Antibody side chains at the surface of toxin ParE1/3/4

This site on toxin ParE1/3/4 from Hyphomicrobiales mixes hydrophobic side chains with acidic, basic and neutral polar ones, spread over helices, strands and loops. An antibody Fv has to cover the greasy parts without burying polar groups that then lack a partner.

The target, which may be one domain of the toxin: MPVKIVWTQAARSGLKKIYKDIAREQPLAADRYAARLRGKILLLVDQPRLGQRHEDISPAARMLVEAPYVVLYETQPNTDDGPIDVIEIVHVVDGRRDLRALY

The starting Fv: VH: QVQLVQSGAEVKKPGASVKVSCKASGYTSTLIDINWVRQATGQGLEWMGWMALFNGDTGYAQKFQGRVTMTRNTSISTAYMELSSLRSEDTAVYYCARIRLSASKKASDGSYVWGQGTTVTVSS VL: QSVLTQPPSVSAAPGQKVTISCSGSSSNIGDFDVYWYQQLPGTAPKLLIYSDSYRASGIPDRFSGSKSGTSATLGITGLQTGDEADYYCGTEDDSSDDGVVFGGGTKLTVL

Folding the sequences together gives this model.
């Protein structure tokens, strides 16, 4: 019954880019932000619909915010009620710079 | 029904470049990653890289770093793979594909398709 | 040389069973889901098995997949002449930049 979290290639690349950008200036902060962001994503196991719908981006899109970072994801099935089998993390971006790229 | 439709066969001389197109149709979203895989005659599948259709982010296989460029034109939902400095060893069928990396029993697998392939022949 | 190792060929008579092995490492099969493709002559690969053991839509249950440690296996029972094809395993690899690795392929001949 556990929800499976999967990552696109773009989402993995986005998270690596964010980590590297922070680590260049503040190495210990990079670890803390990465841990908080992963922790927020793990909440989706128990609360797969935690992110607000953003149908303006894509019909199935949901957005989870861990400021300043944004996690774009989709659920399978794309429903408002009932069990979810899969959460696909589609993108991870810095909301201060890259939010426009989602549109 | 989703499709990936590729451009036609190409014949090139050593040292030239080739640019193969891959049009995605039937998708309701640009939130997909396109992979490029090639196959020489009688050989196996060789992964070349991926490109995110919606923002153009890429990851290239190490073997092709410096020779491959993957781009897109979002207005026509088309991905491109360009391979430069061609050699006879680059003679192959080039596929674009959406590769399924993870599972759900309820997820449709109809959107994880391969293009028909584009034959590129490099000969003098 | 493929990152994932498959036998180059297997053969059996109609109605028989074959297995095709796929050997990798902890950085690929050990950490990631395995998928299997069938490539009929002159065609693009077609997904058979995903997530180690789940059949793709429309694939009959005489095709099966399994994984143990760093090895995966495709099983085909009740062989038919139409099963004559090349078969590839694939998975992700930690040592690639979010990339995919394939086995070298196995040619199945049905005699």
């Amino acid at each position: 019954m556990p929800v499976k979290i999967v990552w696109t290639q773009a989402a993995r690349s986005g998270l690596k880019k964010i980590y590297k950008d922070i680590a260049r200036e503040q190495p210990l902060a990079a670890d803390r932000y990465a841990a908080r962001l992963r922790g927020k994503i793990l909440l989706l196991v128990d609360q797969p619909r935690l992110g607000q719908r953003h149908e303006d981006i894509s019909p199935a899109a949901r957005m989870l915010v861990e400021a300043p970072y944004v996690v774009l994801y989709e659920t399978q099935p794309n429903t408002d009620d009932g069990p979810i089998d899969v959460i696909e993390i589609v993108h991870v971006v810095d909301g201060r710079r890259d939010l426009r790229a989602l549109y | 029904q989703v499709q990936l439709v590729q451009s036609g066969a190409e014949v090139k001389k050593p040292g030239a470049s080739v640019k193969v197109s891959c049009k995605a149709s039937g998708y309701t979203s640009t939130l997909i990653d396109i992979n490029w895989v090639r196959q020489a005659t009688g050989q196996g599948l060789e992964w070349m890289g991926w490109m995110a259709l919606f923002n153009g982010d890429t990851g290239y296989a190490q073997k092709f770093q410096g020779r491959v460029t993957m781009t897109r034109n979002t207005s026509i939902s088309t991905a491109y793979m360009e391979l430069s400095s061609l050699r006879s060893e680059d003679t192959a069928v080039y596929y674009c594909a959406r590769i399924r990396l993870s599972a759900s029993k309820k997820a449709s697998d109809g959107s994880y398709v391969w293009g028909q392939g584009t034959t590129v022949t490099v000969s003098s | 040389q493929s990152v994932l190792t498959q036998p180059p060929s297997v053969s059996a008579a109609p109605g028989q069973k074959v297995t095709i092995s796929c050997s990798g490492s902890s950085s690929n099969i050990g950490d990631f889901d395995v998928y299997w493709y069938q490539q009929l002559p002159g065609t693009a690969p077609k997904l058979l098995i995903y997530s180690d053991s789940y059949r793709a839509s429309g694939i009959p249950d005489r095709f099966s997949g399994s994984k143990s440690g760093t090895s995966a296996t495709l099983g085909i029972t009740g062989l038919q002449t139409g099963d004559e094809a090349d078969y590839y395993c694939g998975t992700e690899d930690d040592s690639s930049d979010d990339g995919v690795v394939f086995g070298g392929g196995t040619k199945l001949t049905v005699l």

All structures and changes in binding described here are predicted by computation, and none is measured. Residues are numbered sequentially along each chain, not by an antibody scheme. Each candidate is compared with the parent sequence, meaning the best design up to that point.

1. What happens when A52W puts tryptophan into CDR2 of VH? The candidate scores far below the parent sequence. VH Ala52 only grazes target Ala10, and with tryptophan the complex cannot be modelled reliably. The indole ring may simply be too large for the available space.

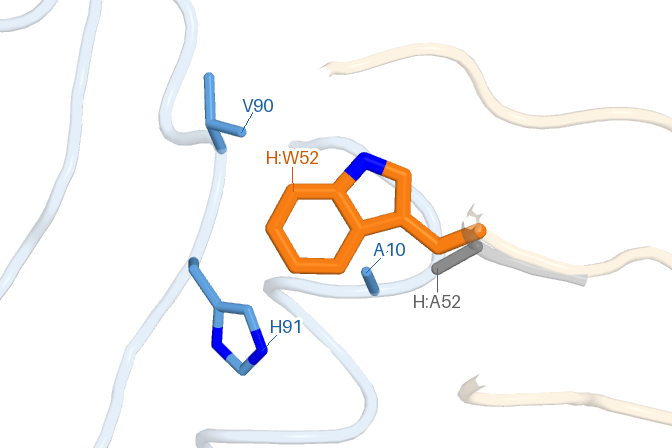
VH A52W laid onto the parent pose near target Ala10, Val90 and His91, with the old side chain gray, the new one orange and target residues blue. Dashes in these pictures mark polar contacts in a single prediction; the text goes by what most predictions agree on, which may be fewer bonds.

2. How does D98Y, an aromatic ring for an acid in CDR3 of VL, fare? It scores about level with the parent sequence and is not kept. VL Asp98 forms a salt bridge with target Lys16, rests against Gln9 and Arg12, and hydrogen-bonds to Gln9 through its backbone. Tyrosine retains only the Arg12 packing, which suggests that the other contacts add little or that the ring compensates.

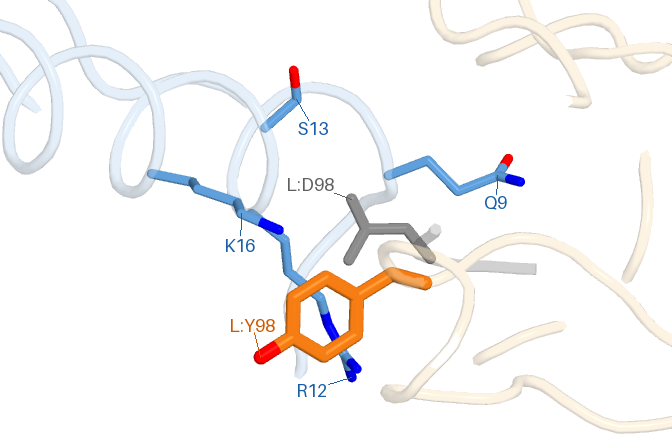
VL D98Y with target Gln9, Arg12, Ser13 and Lys16.

3. What does the substitution F54K do in CDR2 of VH? It scores below the parent sequence. VH Phe54 lies against target His91 and Leu102, whereas lysine yields no dependable binding pose. A flexible, charged chain is probably a poor replacement for a flat hydrophobic face.

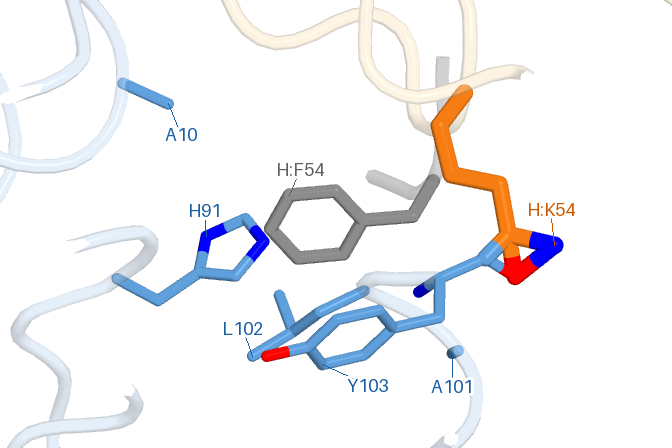
VH F54K with target Ala10, His91, Ala101, Leu102 and Tyr103.

4. What if L101G removes a side chain from CDR3 of VH? This candidate scores above the parent sequence and replaces it. VH Leu101 touches target Gln9, while glycine makes no lasting contact. Elsewhere, VL Asp98 gains a salt bridge to target Arg12, and VH Asp33 loses its hydrogen bond to the target's Gln9 backbone. Leucine may fit awkwardly here, costing more than its contact returns.

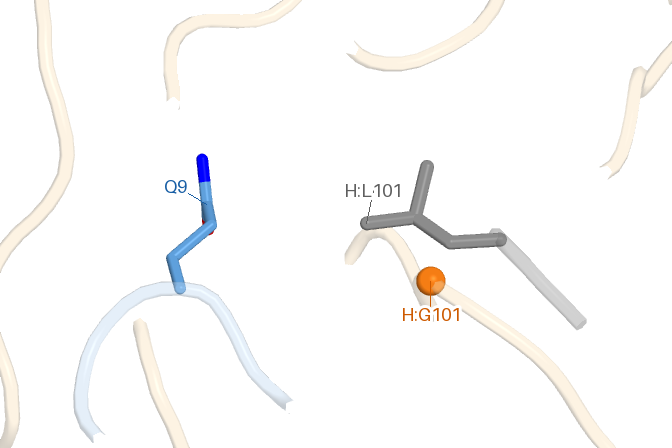
VH L101G with target Gln9.

5. How does T30K in CDR1 of VH compare? Lysine scores above the parent sequence and is carried forward. VH Thr30 only brushes target Ile57, but Lys30 makes a backbone-to-backbone hydrogen bond with it, and also lies against target Leu102 and bonds to its backbone. VH Thr28 and Ser29 settle against target Pro59 and Ser58, so the gain may reflect better seating of the whole loop.

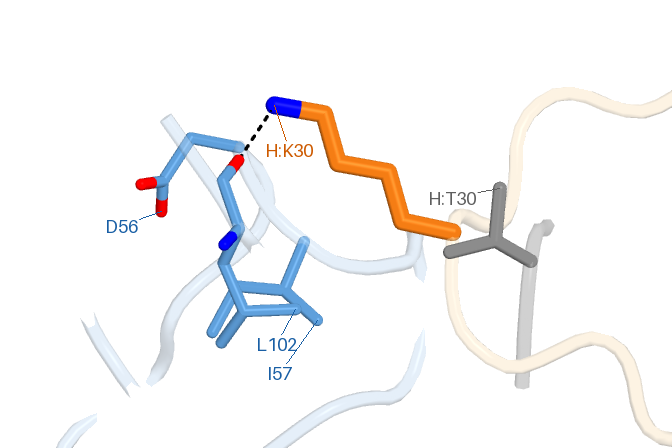
VH T30K with target Asp56, Ile57 and Leu102.

6. What follows from F32D, an acid for a ring in CDR1 of VL? The result scores below the parent sequence. VL Phe32 lies against target Arg12, and aspartate trades that packing for a salt bridge. VH contacts shift too, with gains at target Gln9 and Val6 and losses at Leu102 and Asp98. The ion pair may not repay the cost of shedding water and losing the ring's surface.

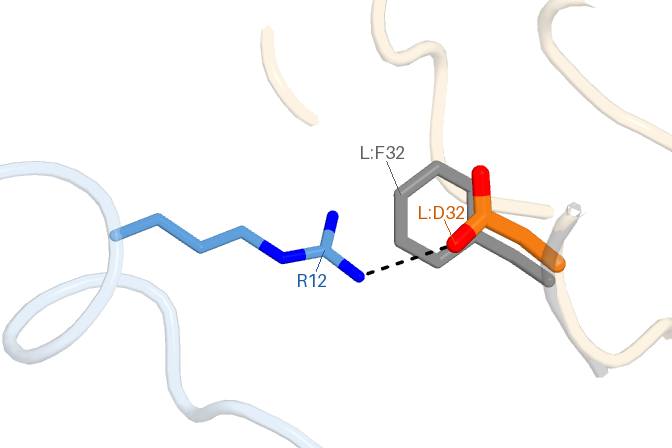
VL F32D with target Arg12, the old binder laid onto the new pose.

7. Does it matter if D33N removes a charge from CDR1 of VH? It does: the candidate scores above the parent sequence and takes its place. Both residues touch target Ala10 and His91 lightly, and asparagine also grazes Thr8. VH Leu31, Asn35 and Phe54 gain contacts with target Glu74, Gln9 and Leu72 respectively, while VH Lys30 lets go of Leu102. A neutral amide is plausibly easier to bury than a carboxylate with no salt bridge to the target.

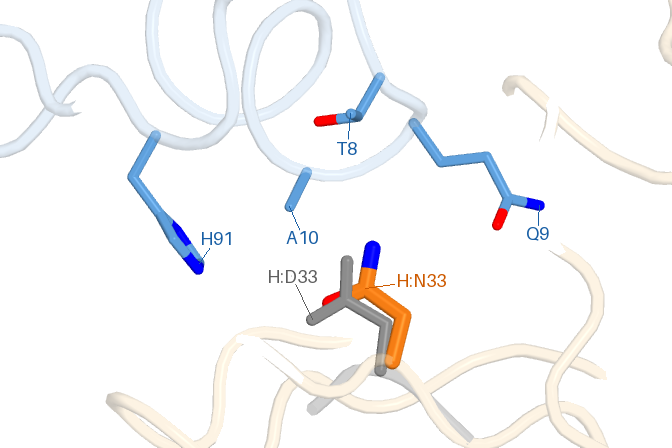
VH D33N with target Thr8, Gln9, Ala10 and His91.

8. What comes of V100Q in CDR3 of VL? It scores about the same as the parent sequence, so valine stays. Either side chain only skims target Gln9, and the new amide finds no hydrogen bond across the interface.

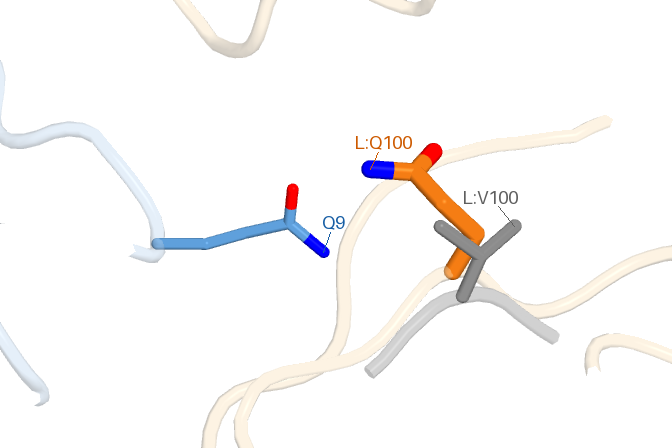
VL V100Q with target Gln9.

9. Where does N55K in CDR2 of VH place the design? The candidate scores on a par with the parent sequence and is set aside. VH Asn55 hydrogen-bonds to target Asp98, whereas lysine lies along target His91 and Val93 without pairing with that acid. CDR1 of VH also exchanges contacts at target Ile57 for hydrogen bonds to Ser58 and Glu74. Gains and losses appear to cancel.

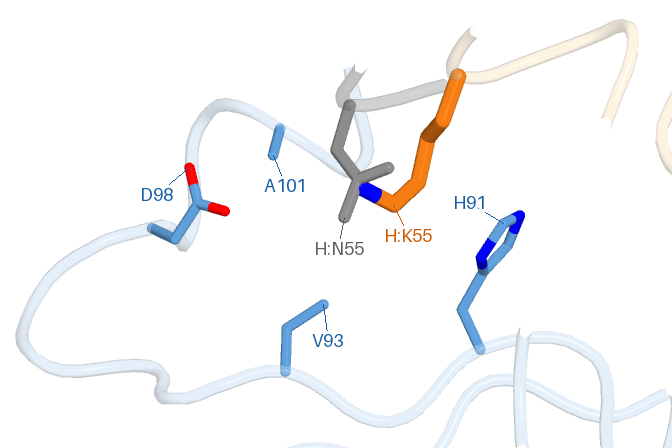
VH N55K with target His91, Val93, Asp98 and Ala101.

10. What is the effect of enlarging a CDR1 residue of VH with S29Y? Tyrosine scores below the parent sequence. VH Ser29 sits against target Ser58, but the ring finds no stable contact, and the backbone bond between VH Lys30 and target Ile57 disappears. A small residue probably lets the two loops approach more closely.

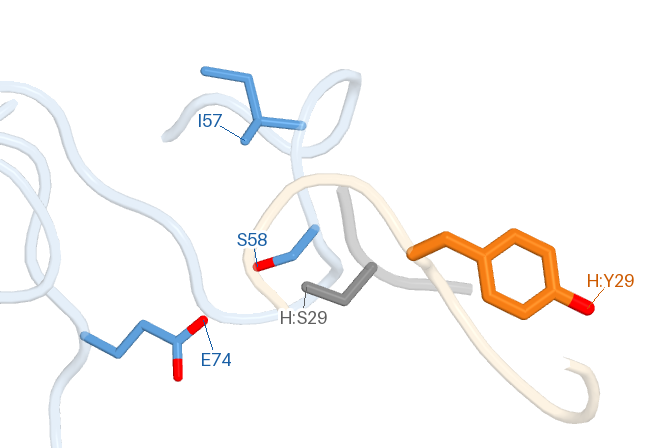
VH S29Y with target Ile57, Ser58 and Glu74.

11. How does CDR3 of VL respond to G99P? This substitution scores below the parent sequence. VL Gly99 grazes target Gln9, and proline loses that touch. Although VL Glu92 gains contacts with Gln9, the hydrogen bonds to it from VH Asn35 and the VL Asp98 backbone are lost, as is the salt bridge from VL Asp98 to target Arg12. Proline's restricted backbone likely reshapes the loop.

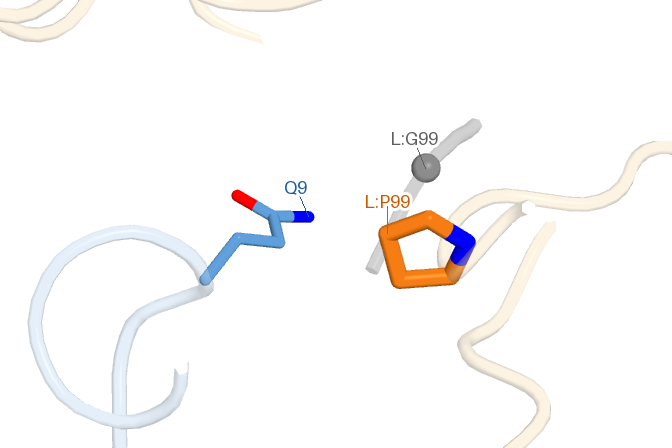
VL G99P with target Gln9.

12. Does exchanging one base for another, K30R in CDR1 of VH, make a difference? The two score about alike, and lysine remains in the parent sequence. Arginine preserves the backbone bond and packing with target Ile57, and its added contact with Leu102 brings no evident benefit.

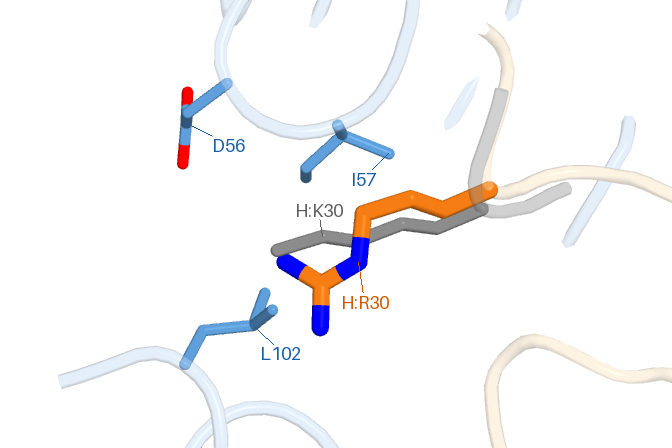
VH K30R with target Asp56, Ile57 and Leu102.

13. What happens when D98N neutralizes an acid in CDR3 of VL? The candidate scores roughly even with the parent sequence and is not adopted. Asparagine keeps the backbone hydrogen bond to target Gln9 but gives up salt bridges to Arg12 and Lys16. Together with the tyrosine result, this suggests that the charge contributes little net benefit.

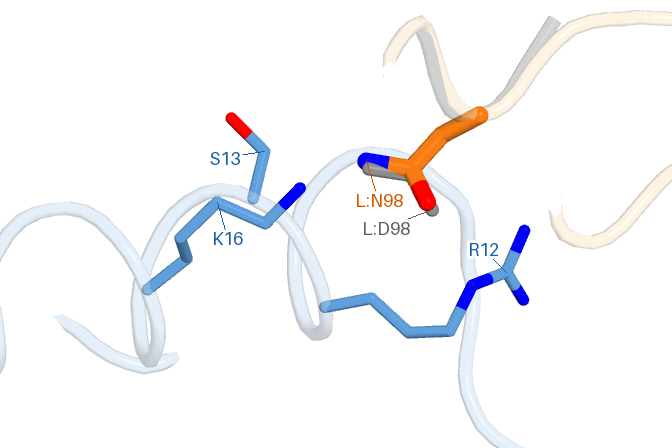
VL D98N with target Arg12, Ser13 and Lys16.

14. How does T28I, a more hydrophobic residue in CDR1 of VH, turn out? It scores below the parent sequence. VH Thr28 rests on target Pro59, while isoleucine holds no consistent contact. VH Ser29 and Lys30 also lose their hold on target Ser58 and Ile57. The loop seems to be displaced, and new contacts from VH Phe54 and VL Asp98 do not make up for it.

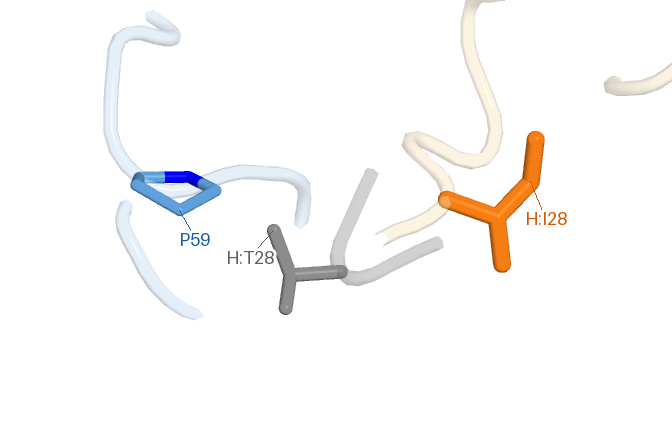
VH T28I with target Pro59.

15. What does D109S change in CDR3 of VH? Very little: it scores level with the parent sequence, which keeps its aspartate. Neither residue engages the target persistently, and a new contact between VH Phe54 and target Leu99 makes no apparent difference.

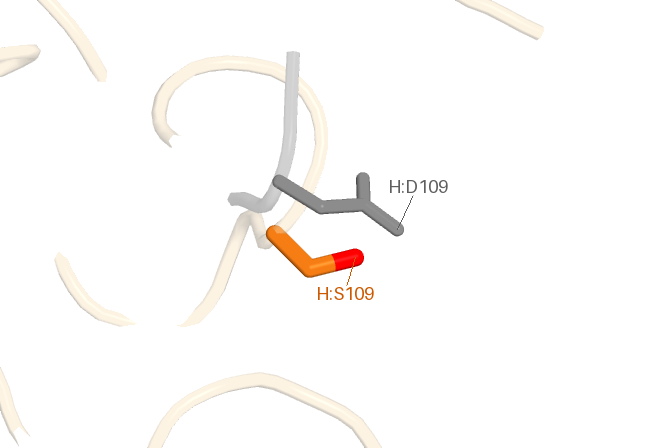
VH D109S, with no target residue close enough to be drawn.

16. What if G101P stiffens CDR3 of VH? The candidate scores above the parent sequence and succeeds it. Where glycine has no lasting contact, VH Pro101 nestles against target Val6, Trp7, Thr8 and Glu88. The VH Ser102 backbone gains a hydrogen bond to target Gln76, and VH Lys30 again touches Leu102. The compact ring may fill a space that leucine fits poorly, while also steadying the loop.

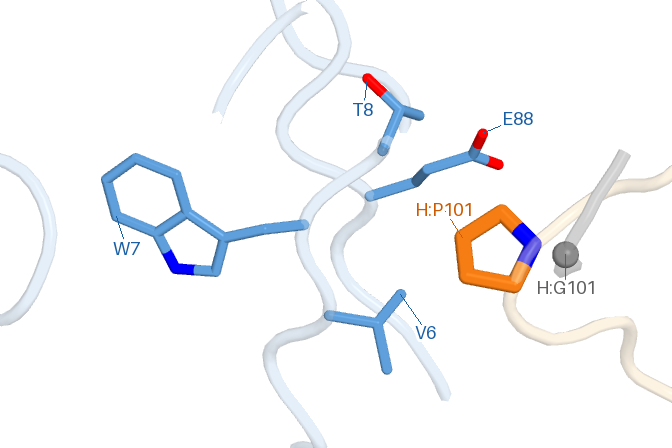
VH G101P with target Val6, Trp7, Thr8 and Glu88.

17. How does a smaller hydrophobic residue, F54V, do in CDR2 of VH? Valine scores far below the parent sequence. VH Phe54 spans target Ile57, Leu72, His91 and Leu102, of which valine reaches only Leu102. VH Lys30 also loses its contacts with Ile57, and new hydrogen bonds from VH Ser29 and Asn55 fail to compensate. Since lysine also does poorly, this patch appears to need the ring's breadth as well as its hydrophobicity.

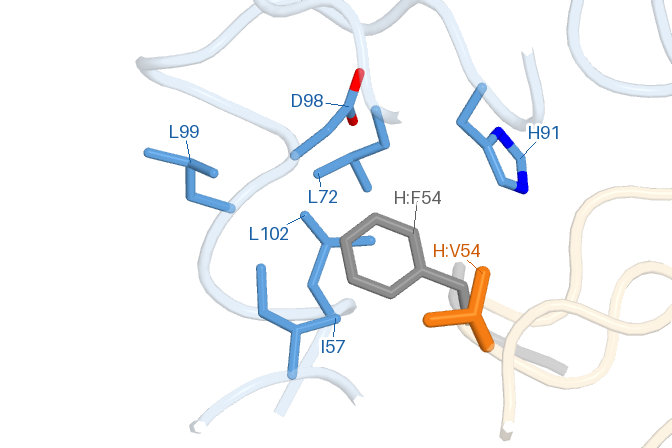
VH F54V with target Ile57, Leu72, His91, Asp98, Leu99 and Leu102.

18. What does reversing a charge with K30D do in CDR1 of VH? It scores about the same as the parent sequence, and lysine is retained. Aspartate merely brushes target Ser58, giving up the Ile57 and Leu102 contacts. Its loop neighbors lose packing too, while VH Ser29 gains a bond to target Glu74 and VH Lys106 touches Pro77. The contacts do not readily explain the tie, but neither positive charge nor the Ile57 backbone bond seems essential.

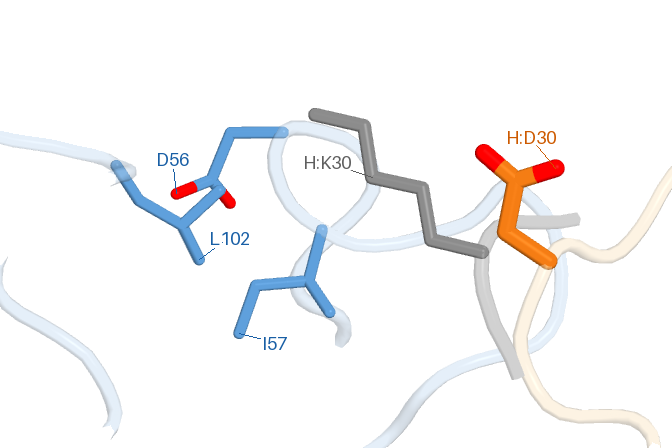
VH K30D with target Asp56, Ile57 and Leu102.

The best design overall is candidate 16, which carries VH T30K, D33N and L101P with VL unchanged. It scores far above the starting design, and its interface is predicted with confidence.

Its sequence: VH: QVQLVQSGAEVKKPGASVKVSCKASGYTSKLININWVRQATGQGLEWMGWMALFNGDTGYAQKFQGRVTMTRNTSISTAYMELSSLRSEDTAVYYCARIRPSASKKASDGSYVWGQGTTVTVSS VL: QSVLTQPPSVSAAPGQKVTISCSGSSSNIGDFDVYWYQQLPGTAPKLLIYSDSYRASGIPDRFSGSKSGTSATLGITGLQTGDEADYYCGTEDDSSDDGVVFGGGTKLTVL

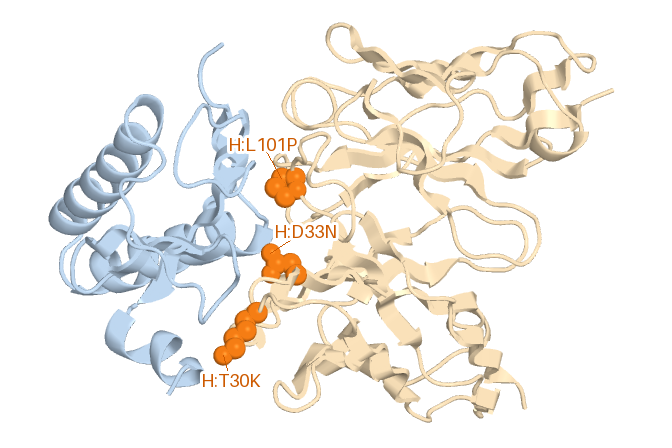
The whole final complex, with the target pale blue, the binder pale orange and side chains that differ from the start as orange spheres.

Against this target, the predictions favor a broad aromatic ring at VH 54, covering target Ile57, Leu72, His91 and Leu102, and phenylalanine over aspartate at VL 32, beside target Arg12. At VH 101 they prefer proline, lying against target Val6 through Thr8, to glycine, and glycine to leucine. In CDR1 of VH they favor small hydroxyl-bearing residues at 28 and 29 and a neutral amide at 33. Lysine beats threonine at VH 30, though arginine and aspartate do about as well as lysine.

The modelled interface also includes packing by VH Leu31 and Trp50, a hydrogen bond from VH Asn35, and salt bridges from VH Asp57, VH Arg100, VL Asp33 and VL Glu92, none tested by substitution. VH 55, VH 109, VL 98 and VL 100 tolerate the changes tried. The predictions argue against bulk at VH 52 or 29, isoleucine at VH 28, proline at VL 99, and loss of the ring at VH 54 or VL 32.